Scientist: The target is a GGDEF domain-containing protein from Campylobacterales, possibly just one domain of it. The binder is a nanobody, and both chains are numbered sequentially.

Target: MATEFFPLESLHALIAHHIALIDRFDPYASQEFSLLFLKLDNFDNMELKKSIQIIFRDSDIIFNYGDNYIILLPKTDWNGAFELLSGLQEFLDQKLQDSIVTYPDDGESADELLANFKKVVKKSYGIDLKI

Starting nanobody: QVKLQESGGGLVQPGGSLRLSCASSVPVSNALAAGWYRQAPGKQRELVAGIIRDELIRYADSVKGRFTISRDDAKNTVFLQMNSLTTEDTAVYYCNALQYSHGGSQSYWGQGTQVTVSS

Predicted complex (target, then binder):
């Protein structure tokens, strides 16, 4: 389970670092990762934080965005992220939007990926992410 | 491929009890989540009870205090003990397992078992 939450200020750097690791150690470039935006309503913040830590892997990177979360999912393609989000929607009794982007299809750099992530979250939730 | 097989459904009188079983072809301890859903005629499928990572248990409000979910790793089985049944519990009950591994997540469903509560 995930044990640490990272400050939002580290988001760009951690994405860029993850891309650099893939580029350096996987020269055939088949590895993908996804970013998702997680907005959960009707939960106490401490209960929500514990649930998030239990659900996500130690290798997943969780960023606080106010009362919401941005999550980097290593080795997870768009379909894998969608299936996870769909399962969480039912288990948590939440209506979760498909706010997912996937490296490299949705961007080959941190800047490109985050630009598309902003667009997806704006379309899904009407939220203007400041990232 | 993961296969899930439910059993234990049937006809029962109001106030009675049933125990549903979900046998898995892979270790249930490897799943992120396992649980029970139900669907009554003309209604949407809803979560009844779920276990995440052997730690987090959630029940639908309508079954709290009456139903108990449990997991037996040695038998590779998830159980739903249903007590104090009412006619409103009549539905097809489905077992579900959610895998979340290094390749992403994937959800698996059983074929369902009918539970009918009537006089």
């Amino acid at each position: 389970m995930a044990t640490e939450f990272f400050p939002l200020e580290s988001l760009h750097a951690l994405i860029a670092h993850h891309i650099a690791l893939i580029d350096r150690f996987d020269p055939y470039a088949s590895q993908e990762f996804s970013l998702l935006f997680l907005k959960l309503d009707n939960f106490d913040n401490m209960e929500l934080k514990k649930s998030i830590q239990i659900i996500f892997r130690d290798s997943d990177i969780i960023f606080n965005y106010g009362d919401n979360y941005i999550i980097l999912l290593p080795k997870t393609d768009w379909n894998g992220a969608f299936e996870l989000l769909s399962g969480l929607q039912e288990f948590l009794d939440q209506k979760l939007q498909d706010s997912i982007v996937t490296y490299p299809d949705d961007g080959e750099s941190a800047d490109e990926l985050l630009a598309n992530f902003k667009k997806v979250v704006k379309k899904s939730y009407g939220i203007d992410l400041k990232i | 491929q993961v296969k899930l097989q439910e059993s234990g459904g049937g006809l029962v009188q109001p106030g009675g009890s049933l125990r549903l079983s979900c046998a898995s072809s892979v270790p249930v301890s490897n799943a992120l989540a396992a649980g029970w859903y139900r669907q009554a005629p003309g209604k949407q499928r809803e979560l009844v009870a779920g276990i995440i990572r052997d730690e987090l248990i959630r029940y639908a409000d309508s079954v709290k205090g009456r139903f108990t979910i449990s997991r037996d790793d040695a038998k590779n089985t998830v159980f739903l003990q249903m007590n104090s049944l009412t006619t409103e519990d009549t539905a097809v009950y489905y077992c579900n397992a959610l895998q979340y591994s290094h390749g992403g997540s994937q959800s698996y469903w059983g074929q369902g078992t009918q539970v009918t509560v009537s006089s």

Where is the site?

Colleague: It covers helical stretches of the target around Glu47 to Ile55 and Asn79 to Leu92, plus loop residues including Arg57, Asp60, Lys75 and Asp77. Every structure and binding outcome here is a computed prediction, with nothing measured.

Scientist: Take G103D with S105L, in CDR3. Gly103 grazes the target's Lys75, while Ser105 hydrogen-bonds to the target backbone at Gly80 and Leu84.

Colleague: Predicted affinity falls sharply, and no reliable pose emerges. Leucine may be too bulky so near the helix, but the two mutations can't be separated.

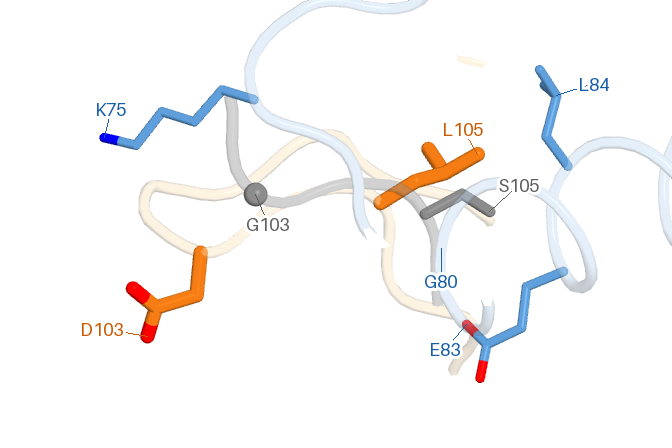
S105L and G103D near the target's Lys75, Gly80 and Leu84, with old side chains gray, new ones orange and target residues blue. These views use one predicted model apiece and draw its polar contacts as dashes; a bond that most other predictions lack is treated as absent in the text.

Scientist: What about A33I, L56Y and G103D? Ala33 in CDR1 has no stable contact, Leu56 in CDR2 rests on the target's Ser51 and Ile54, and Gly103 brushes its Lys75.

Colleague: Computed binding goes up greatly, making this mutant the incumbent, the design to beat. Ile33 meets the target's Leu88 and Phe91, Tyr56 lies against its Glu47, Leu48 and Phe91, and Asp103 holds nothing steadily. The larger side chains probably bury more hydrophobic surface, though neither can take sole credit.

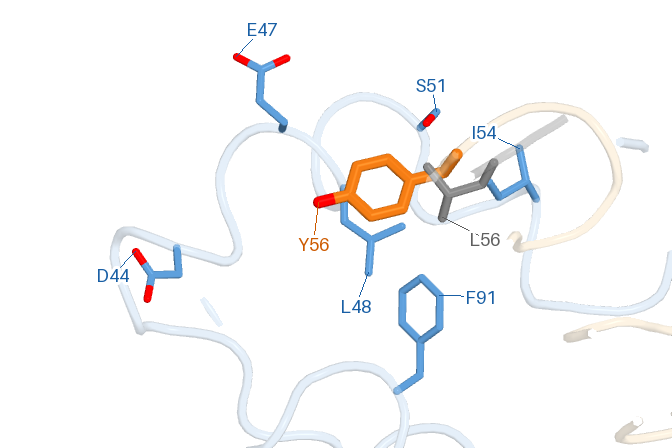
L56Y beside the target's Glu47, Leu48 and Phe91.

Scientist: And R53S, S101W and D103N? Arg53 lies on the target's Ile54 and hydrogen-bonds to the backbone there and at Ile55. Ser101's backbone bonds to the target's Arg57, and Asp103 is free.

Colleague: That scores far below the incumbent. Ser53 keeps only the bond to Ile54, Trp101 adds nothing to the backbone bond, and Asn103 skims the target's Lys75. Losing arginine's reach may be the cost.

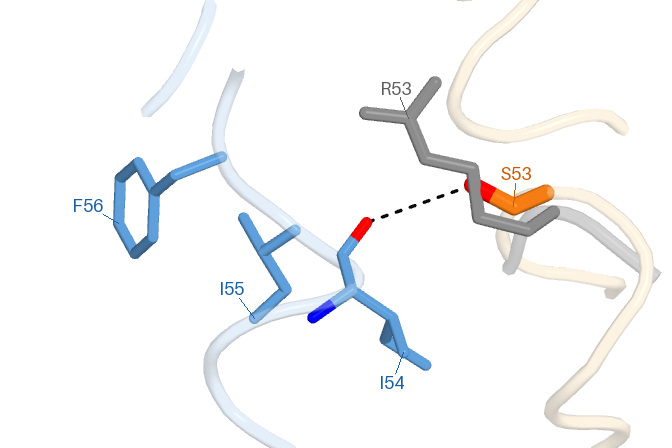
R53S by the target's Ile54, Ile55 and Phe56.

Scientist: Consider G50L and S105R. Gly50 hardly meets the target's Phe91, and Ser105 bonds to its Gly80 backbone.

Colleague: The mutant is much less likely to bind, by the model. Leu50 contacts the target's Glu90 and Phe91, and Arg105 forms a salt bridge with its Asp60. But the pose shifts, and the binder's Ile33 leaves the target's Leu88 and Phe91. The added bulk seems to displace existing packing.

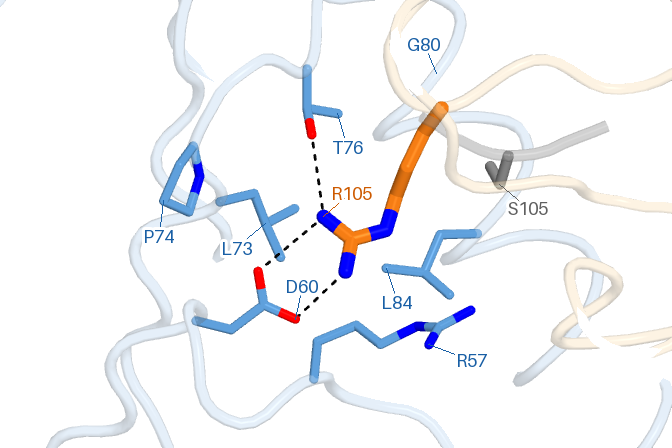
S105R among the target's Asp60, Thr76, Gly80 and Leu84.

Scientist: How about D103G with S105A? Asp103 has no steady partner, and Ser105 has that bond to the target's Gly80.

Colleague: Predicted affinity rises, so the incumbent now carries A33I, L56Y and S105A, with Gly103 restored. Gly103 and Ala105 bond backbone to backbone with the target's Asp77 and Gly80, respectively, and Ala105 nestles against its Glu83 and Leu84. Small residues plausibly let the loop sit close.

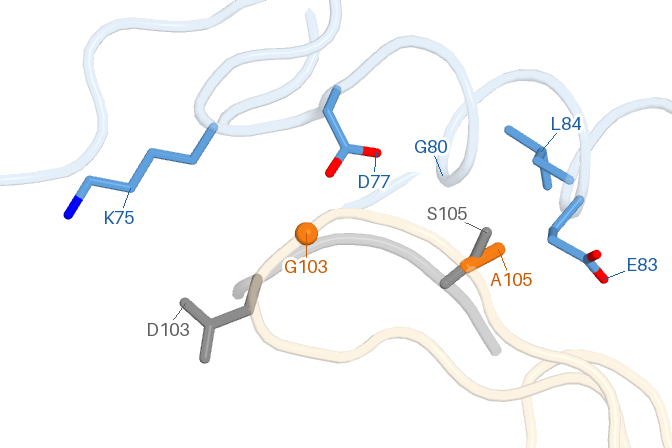
S105A and D103G by the target's Asp77, Gly80, Glu83 and Leu84.

Scientist: Then I57T, Q99L and Y100R? Ile57 and Gln99 make no lasting contact. Tyr100 lies against the target's Arg57 and Leu84 and bonds to its Ile55 backbone.

Colleague: The combination is predicted to be very damaging. None of the new residues engages the target steadily, so losing tyrosine's contacts is the likeliest cause.

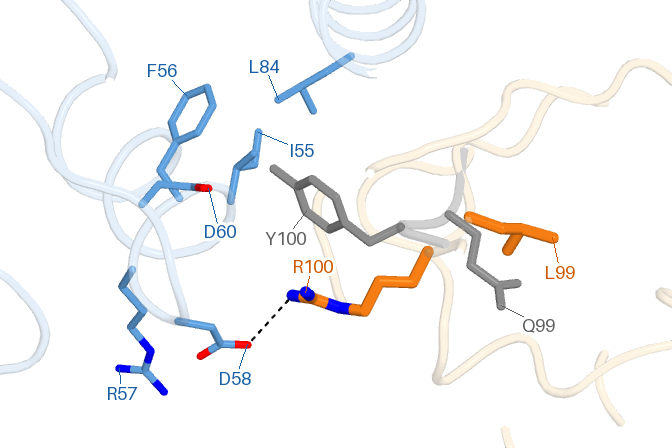
Y100R and Q99L near the target's Ile55, Arg57 and Leu84.

Scientist: What of R58S and A105L? Arg58 packs against the target's Phe91 and Leu92 and bonds to their backbone. Ala105 sits at the target's Gly80, Glu83 and Leu84.

Colleague: Computed binding goes down steeply. Ser58 merely touches Phe91, and Leu105 contacts Gly80 and Leu84 without the backbone bond. Serine looks too short and leucine too large, and either could be responsible.

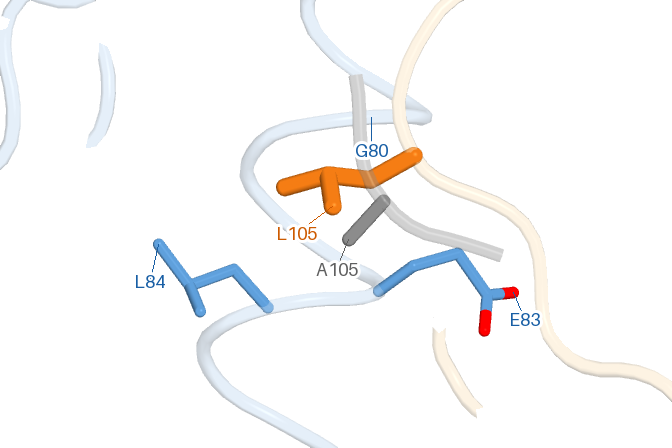
A105L against the target's Gly80, Glu83 and Leu84.

Scientist: Suppose Y100R comes with G103D. Tyr100 spans the target's Ile55, Arg57 and Leu84, and Gly103 bonds to its Asp77 backbone.

Colleague: The pair scores far below the incumbent. Arg100 gains a salt bridge to the target's Asp60 but leaves Leu84 and crowds the positive Arg57. Asp103 loses the backbone bond and sits near the negative Asp77. Repulsion could contribute at either spot.

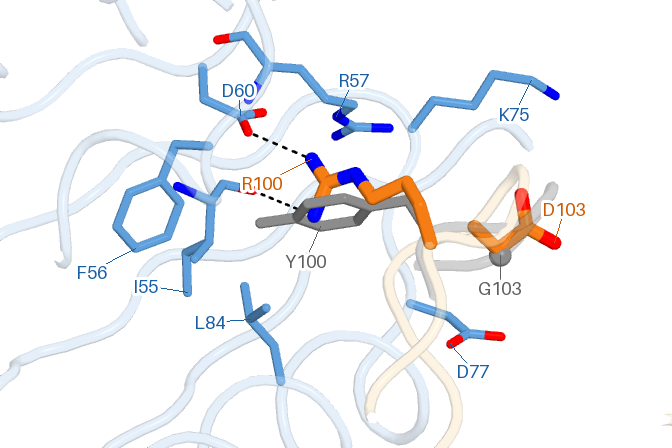
Y100R and G103D near the target's Arg57, Asp60, Asp77 and Leu84.

Scientist: And G103D with S107A? Gly103 has its bond to the target's Asp77, while Ser107 just brushes its Glu83.

Colleague: These are predicted to be tolerated, with about the same result, so the incumbent stays. Asp103 keeps the backbone bond despite the nearby like charge, Ala107 still brushes Glu83, and the binder's His102 picks up the target's Lys75. That points to Y100R as the previous mutant's main problem.

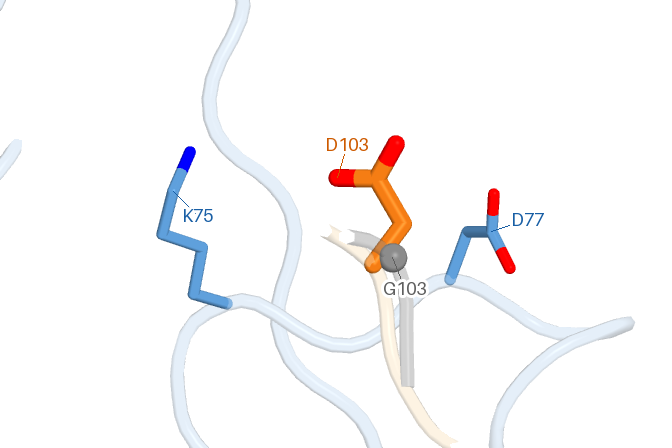
G103D beside the target's Lys75 and Asp77.

Scientist: Take I52L, Y100R and A105L. The binder's Ile52 touches the target's Leu48, Ile54 and Phe91. Tyr100 and Ala105 both lean on the target's Leu84 and bond to target backbone.

Colleague: Predicted affinity falls. The pose moves, with Leu52 keeping Phe91 but trading its other partners for the target's Ser51 and Ile52. Arg100 reaches the target's Asp60 and Thr76, and Leu105 loses the backbone bond. The new polar contacts apparently don't repay the losses.

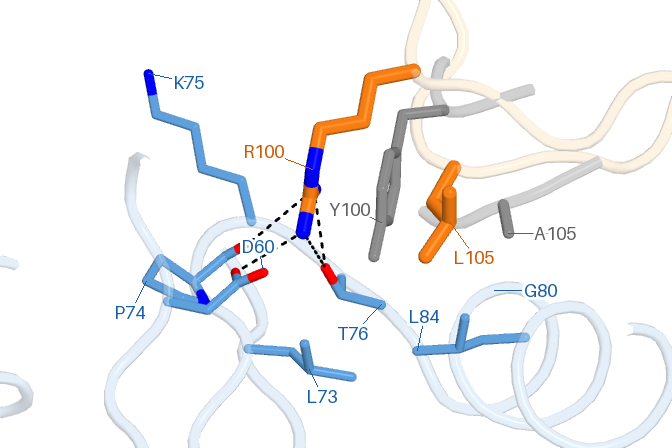
Y100R and A105L around the target's Asp60, Thr76, Gly80 and Leu84.

Scientist: What about R58S, Y100R and G103D? The old residues bond to target backbone: Arg58 at Phe91 and Leu92, Tyr100 at Ile55, and Gly103 at Asp77.

Colleague: By the model, this mutant is far less likely to bind. All those bonds disappear, while Arg100 pairs with the target's Asp60 and Asp103 with its Lys75. Surface salt bridges compete with water, which may make them poor substitutes.

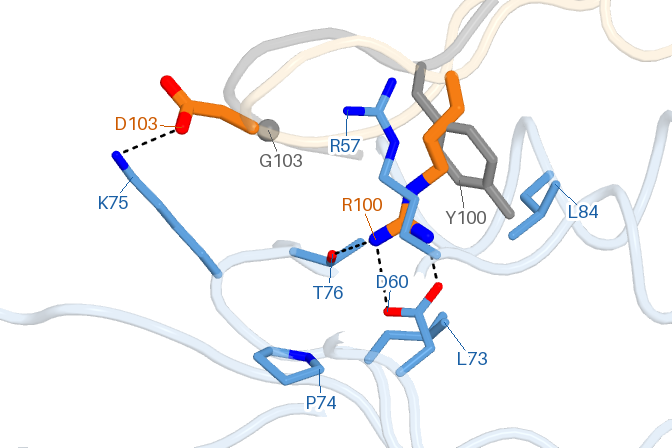
Y100R and G103D near the target's Arg57, Asp60 and Lys75.

Scientist: And just Y100R with A105L? Tyr100 contacts the target's Ile55, Arg57 and Leu84, and Ala105 its Gly80, Glu83 and Leu84.

Colleague: Computed binding goes down a long way, with no dependable pose. Disturbing both neighbors of Leu84 may unseat CDR3. The contacts don't explain why the version including I52L suffers less.

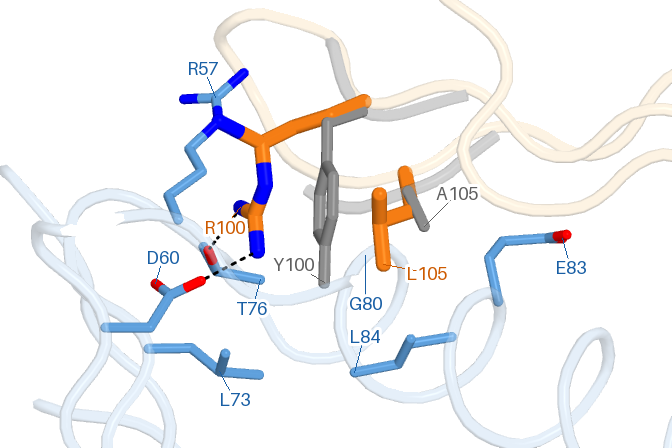
Y100R and A105L with the target's Arg57, Gly80, Glu83 and Leu84.

Scientist: How do I52R, R53F and G103R fare? The binder's Ile52 sits among the target's Leu48, Ile54 and Phe91. Arg53 bonds to target backbone at Ile54 and Phe56, and Gly103 at Asp77.

Colleague: They score far below the incumbent. Arg52 forms a salt bridge with the target's Glu47 but leaves Leu48, Phe53 touches Ile54 without hydrogen bonds, and Arg103 keeps its backbone bond. A charge in a greasy patch and a ring lacking hydrogen-bond donors are both plausible culprits.

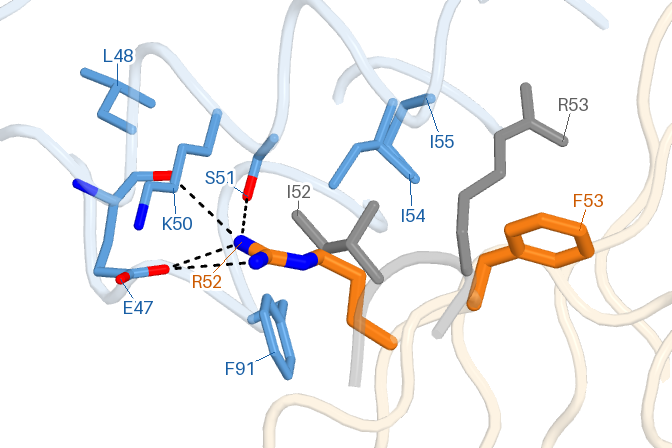
I52R and R53F near the target's Glu47, Leu48, Ile54 and Phe91.

Scientist: Consider I33S, R58Q and G103H. Ile33 rests on the target's Phe91, Arg58 holds its Phe91 and Leu92, and Gly103 bonds to its Asp77.

Colleague: Predicted affinity falls heavily. Ser33 loses contact, Gln58 touches Phe91 without the hydrogen bonds, and His103 preserves the backbone bond. The loosened grip around Phe91 probably matters most.

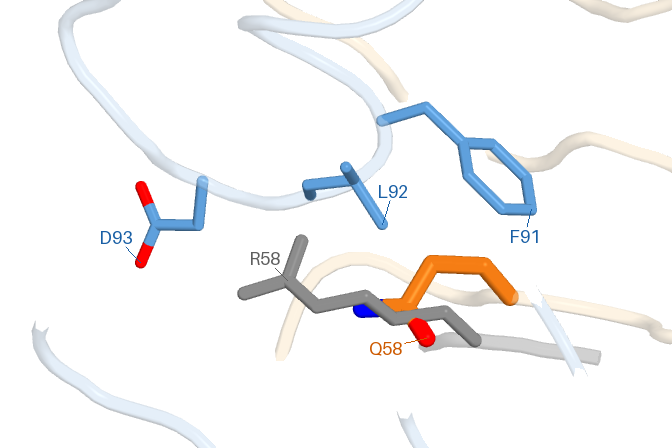
R58Q by the target's Phe91, Leu92 and Asp93.

Scientist: Then E55G, R58N and A105L? Glu55 leans on the target's Ile54, Arg58 bonds to its Phe91 and Leu92, and Ala105 to its Gly80.

Colleague: That set is predicted to be highly damaging. Gly55 loses contact, Asn58 holds Phe91 but not Leu92, and Leu105 touches only the target's Leu84. The binder's Ile52 also loses packing, so the harm may be spread across the interface.

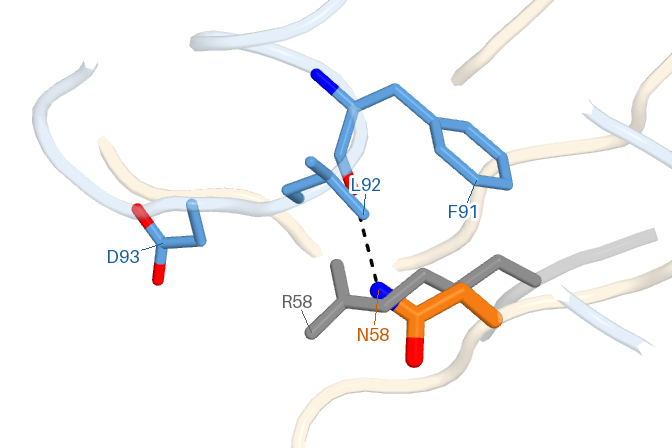
R58N beside the target's Phe91 and Leu92.

Scientist: What about I52L with Y100R? The binder's Ile52 contacts the target's Leu48, Ile54 and Phe91, and Tyr100 its Ile55, Arg57 and Leu84.

Colleague: Computed binding goes down markedly. Leu52 slides toward the target's Ser51 and Ile52 while keeping Phe91. Arg100 is left against the like-charged Arg57, without the Ile55 bond or Leu84 packing, which looks unfavorable.

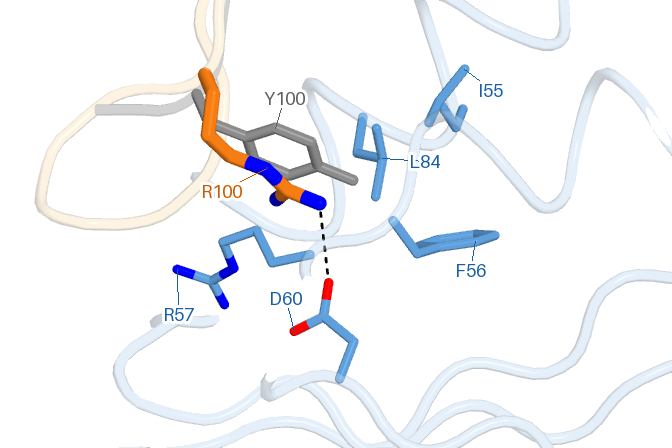
Y100R near the target's Ile55, Arg57 and Leu84.

Scientist: And I52L with G103D? The binder's Ile52 has those same hydrophobic partners, and Gly103 its bond to the target's Asp77.

Colleague: Predicted affinity is essentially unchanged, and the incumbent remains. Leu52 fits against the target's Ile54, Ile55 and Phe91. Asp103 keeps the backbone bond and pairs with the target's Lys75. Leucine seems an adequate hydrophobic substitute, again casting suspicion on Y100R.

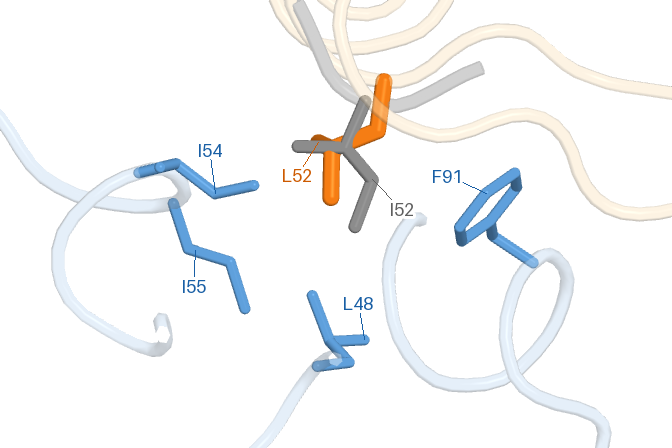
I52L among the target's Leu48, Ile54, Ile55 and Phe91.

Scientist: Take N30T, I52L and Y100R. Asn30 has no stable partner, the binder's Ile52 meets the target's Leu48, Ile54 and Phe91, and Tyr100 bridges its Ile55, Arg57 and Leu84.

Colleague: The model makes this mutant much less likely to bind. Thr30 stays unengaged, and Leu52 touches the target's Ser51 and Phe91. Arg100 bonds to Ile55 and the target's Asp60, yet adjoins Arg57 and misses Leu84. No Arg100 variant retains that Leu84 contact, suggesting tyrosine's ring matters.

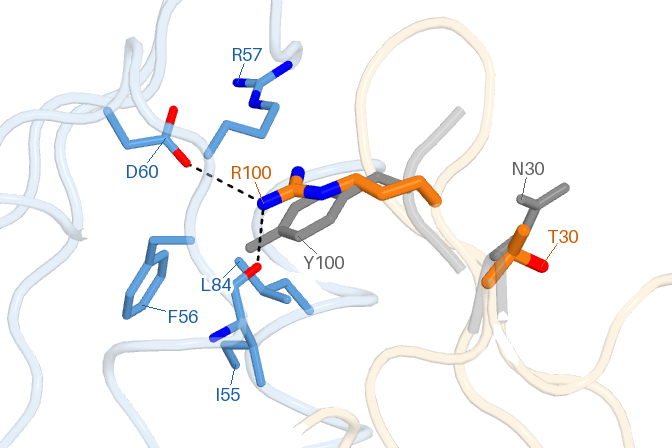
Y100R and N30T with the target's Ile55, Arg57, Asp60 and Leu84.

Scientist: Which design comes out best overall?

Colleague: The one carrying A33I, L56Y and S105A. It scores far above the start, with a confidently predicted interface.

Final nanobody: QVKLQESGGGLVQPGGSLRLSCASSVPVSNALIAGWYRQAPGKQRELVAGIIRDEYIRYADSVKGRFTISRDDAKNTVFLQMNSLTTEDTAVYYCNALQYSHGGAQSYWGQGTQVTVSS

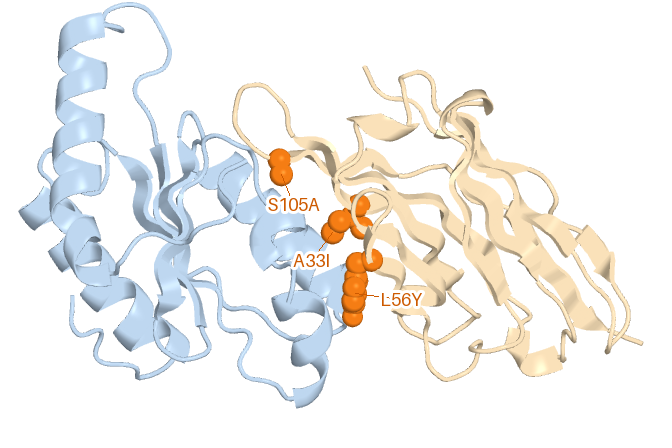
The final complex, target pale blue and binder pale orange, with side chains that differ from the start as orange spheres.

Scientist: So what does this target want from a binder?

Colleague: The predictions favor hydrophobic cover around the target's Phe91 and Leu48, supplied by the binder's Ile33, Leu47, Tyr56 and isoleucine or leucine at 52. They favor arginines at binder positions 53 and 58, long enough to pack and hydrogen-bond to exposed target backbone. In CDR3, they favor Tyr100 across the target's Arg57 and Leu84, and a small residue at 105, preferably alanine, close to its Gly80. Position 103 is more forgiving, accepting glycine or aspartate.

Because the mutations come in groups, individual assignments remain inferences. Still, the predictions argue against arginine at 100, bulk at 105, shorter side chains at 58, and new salt bridges that cost packing or backbone hydrogen bonds.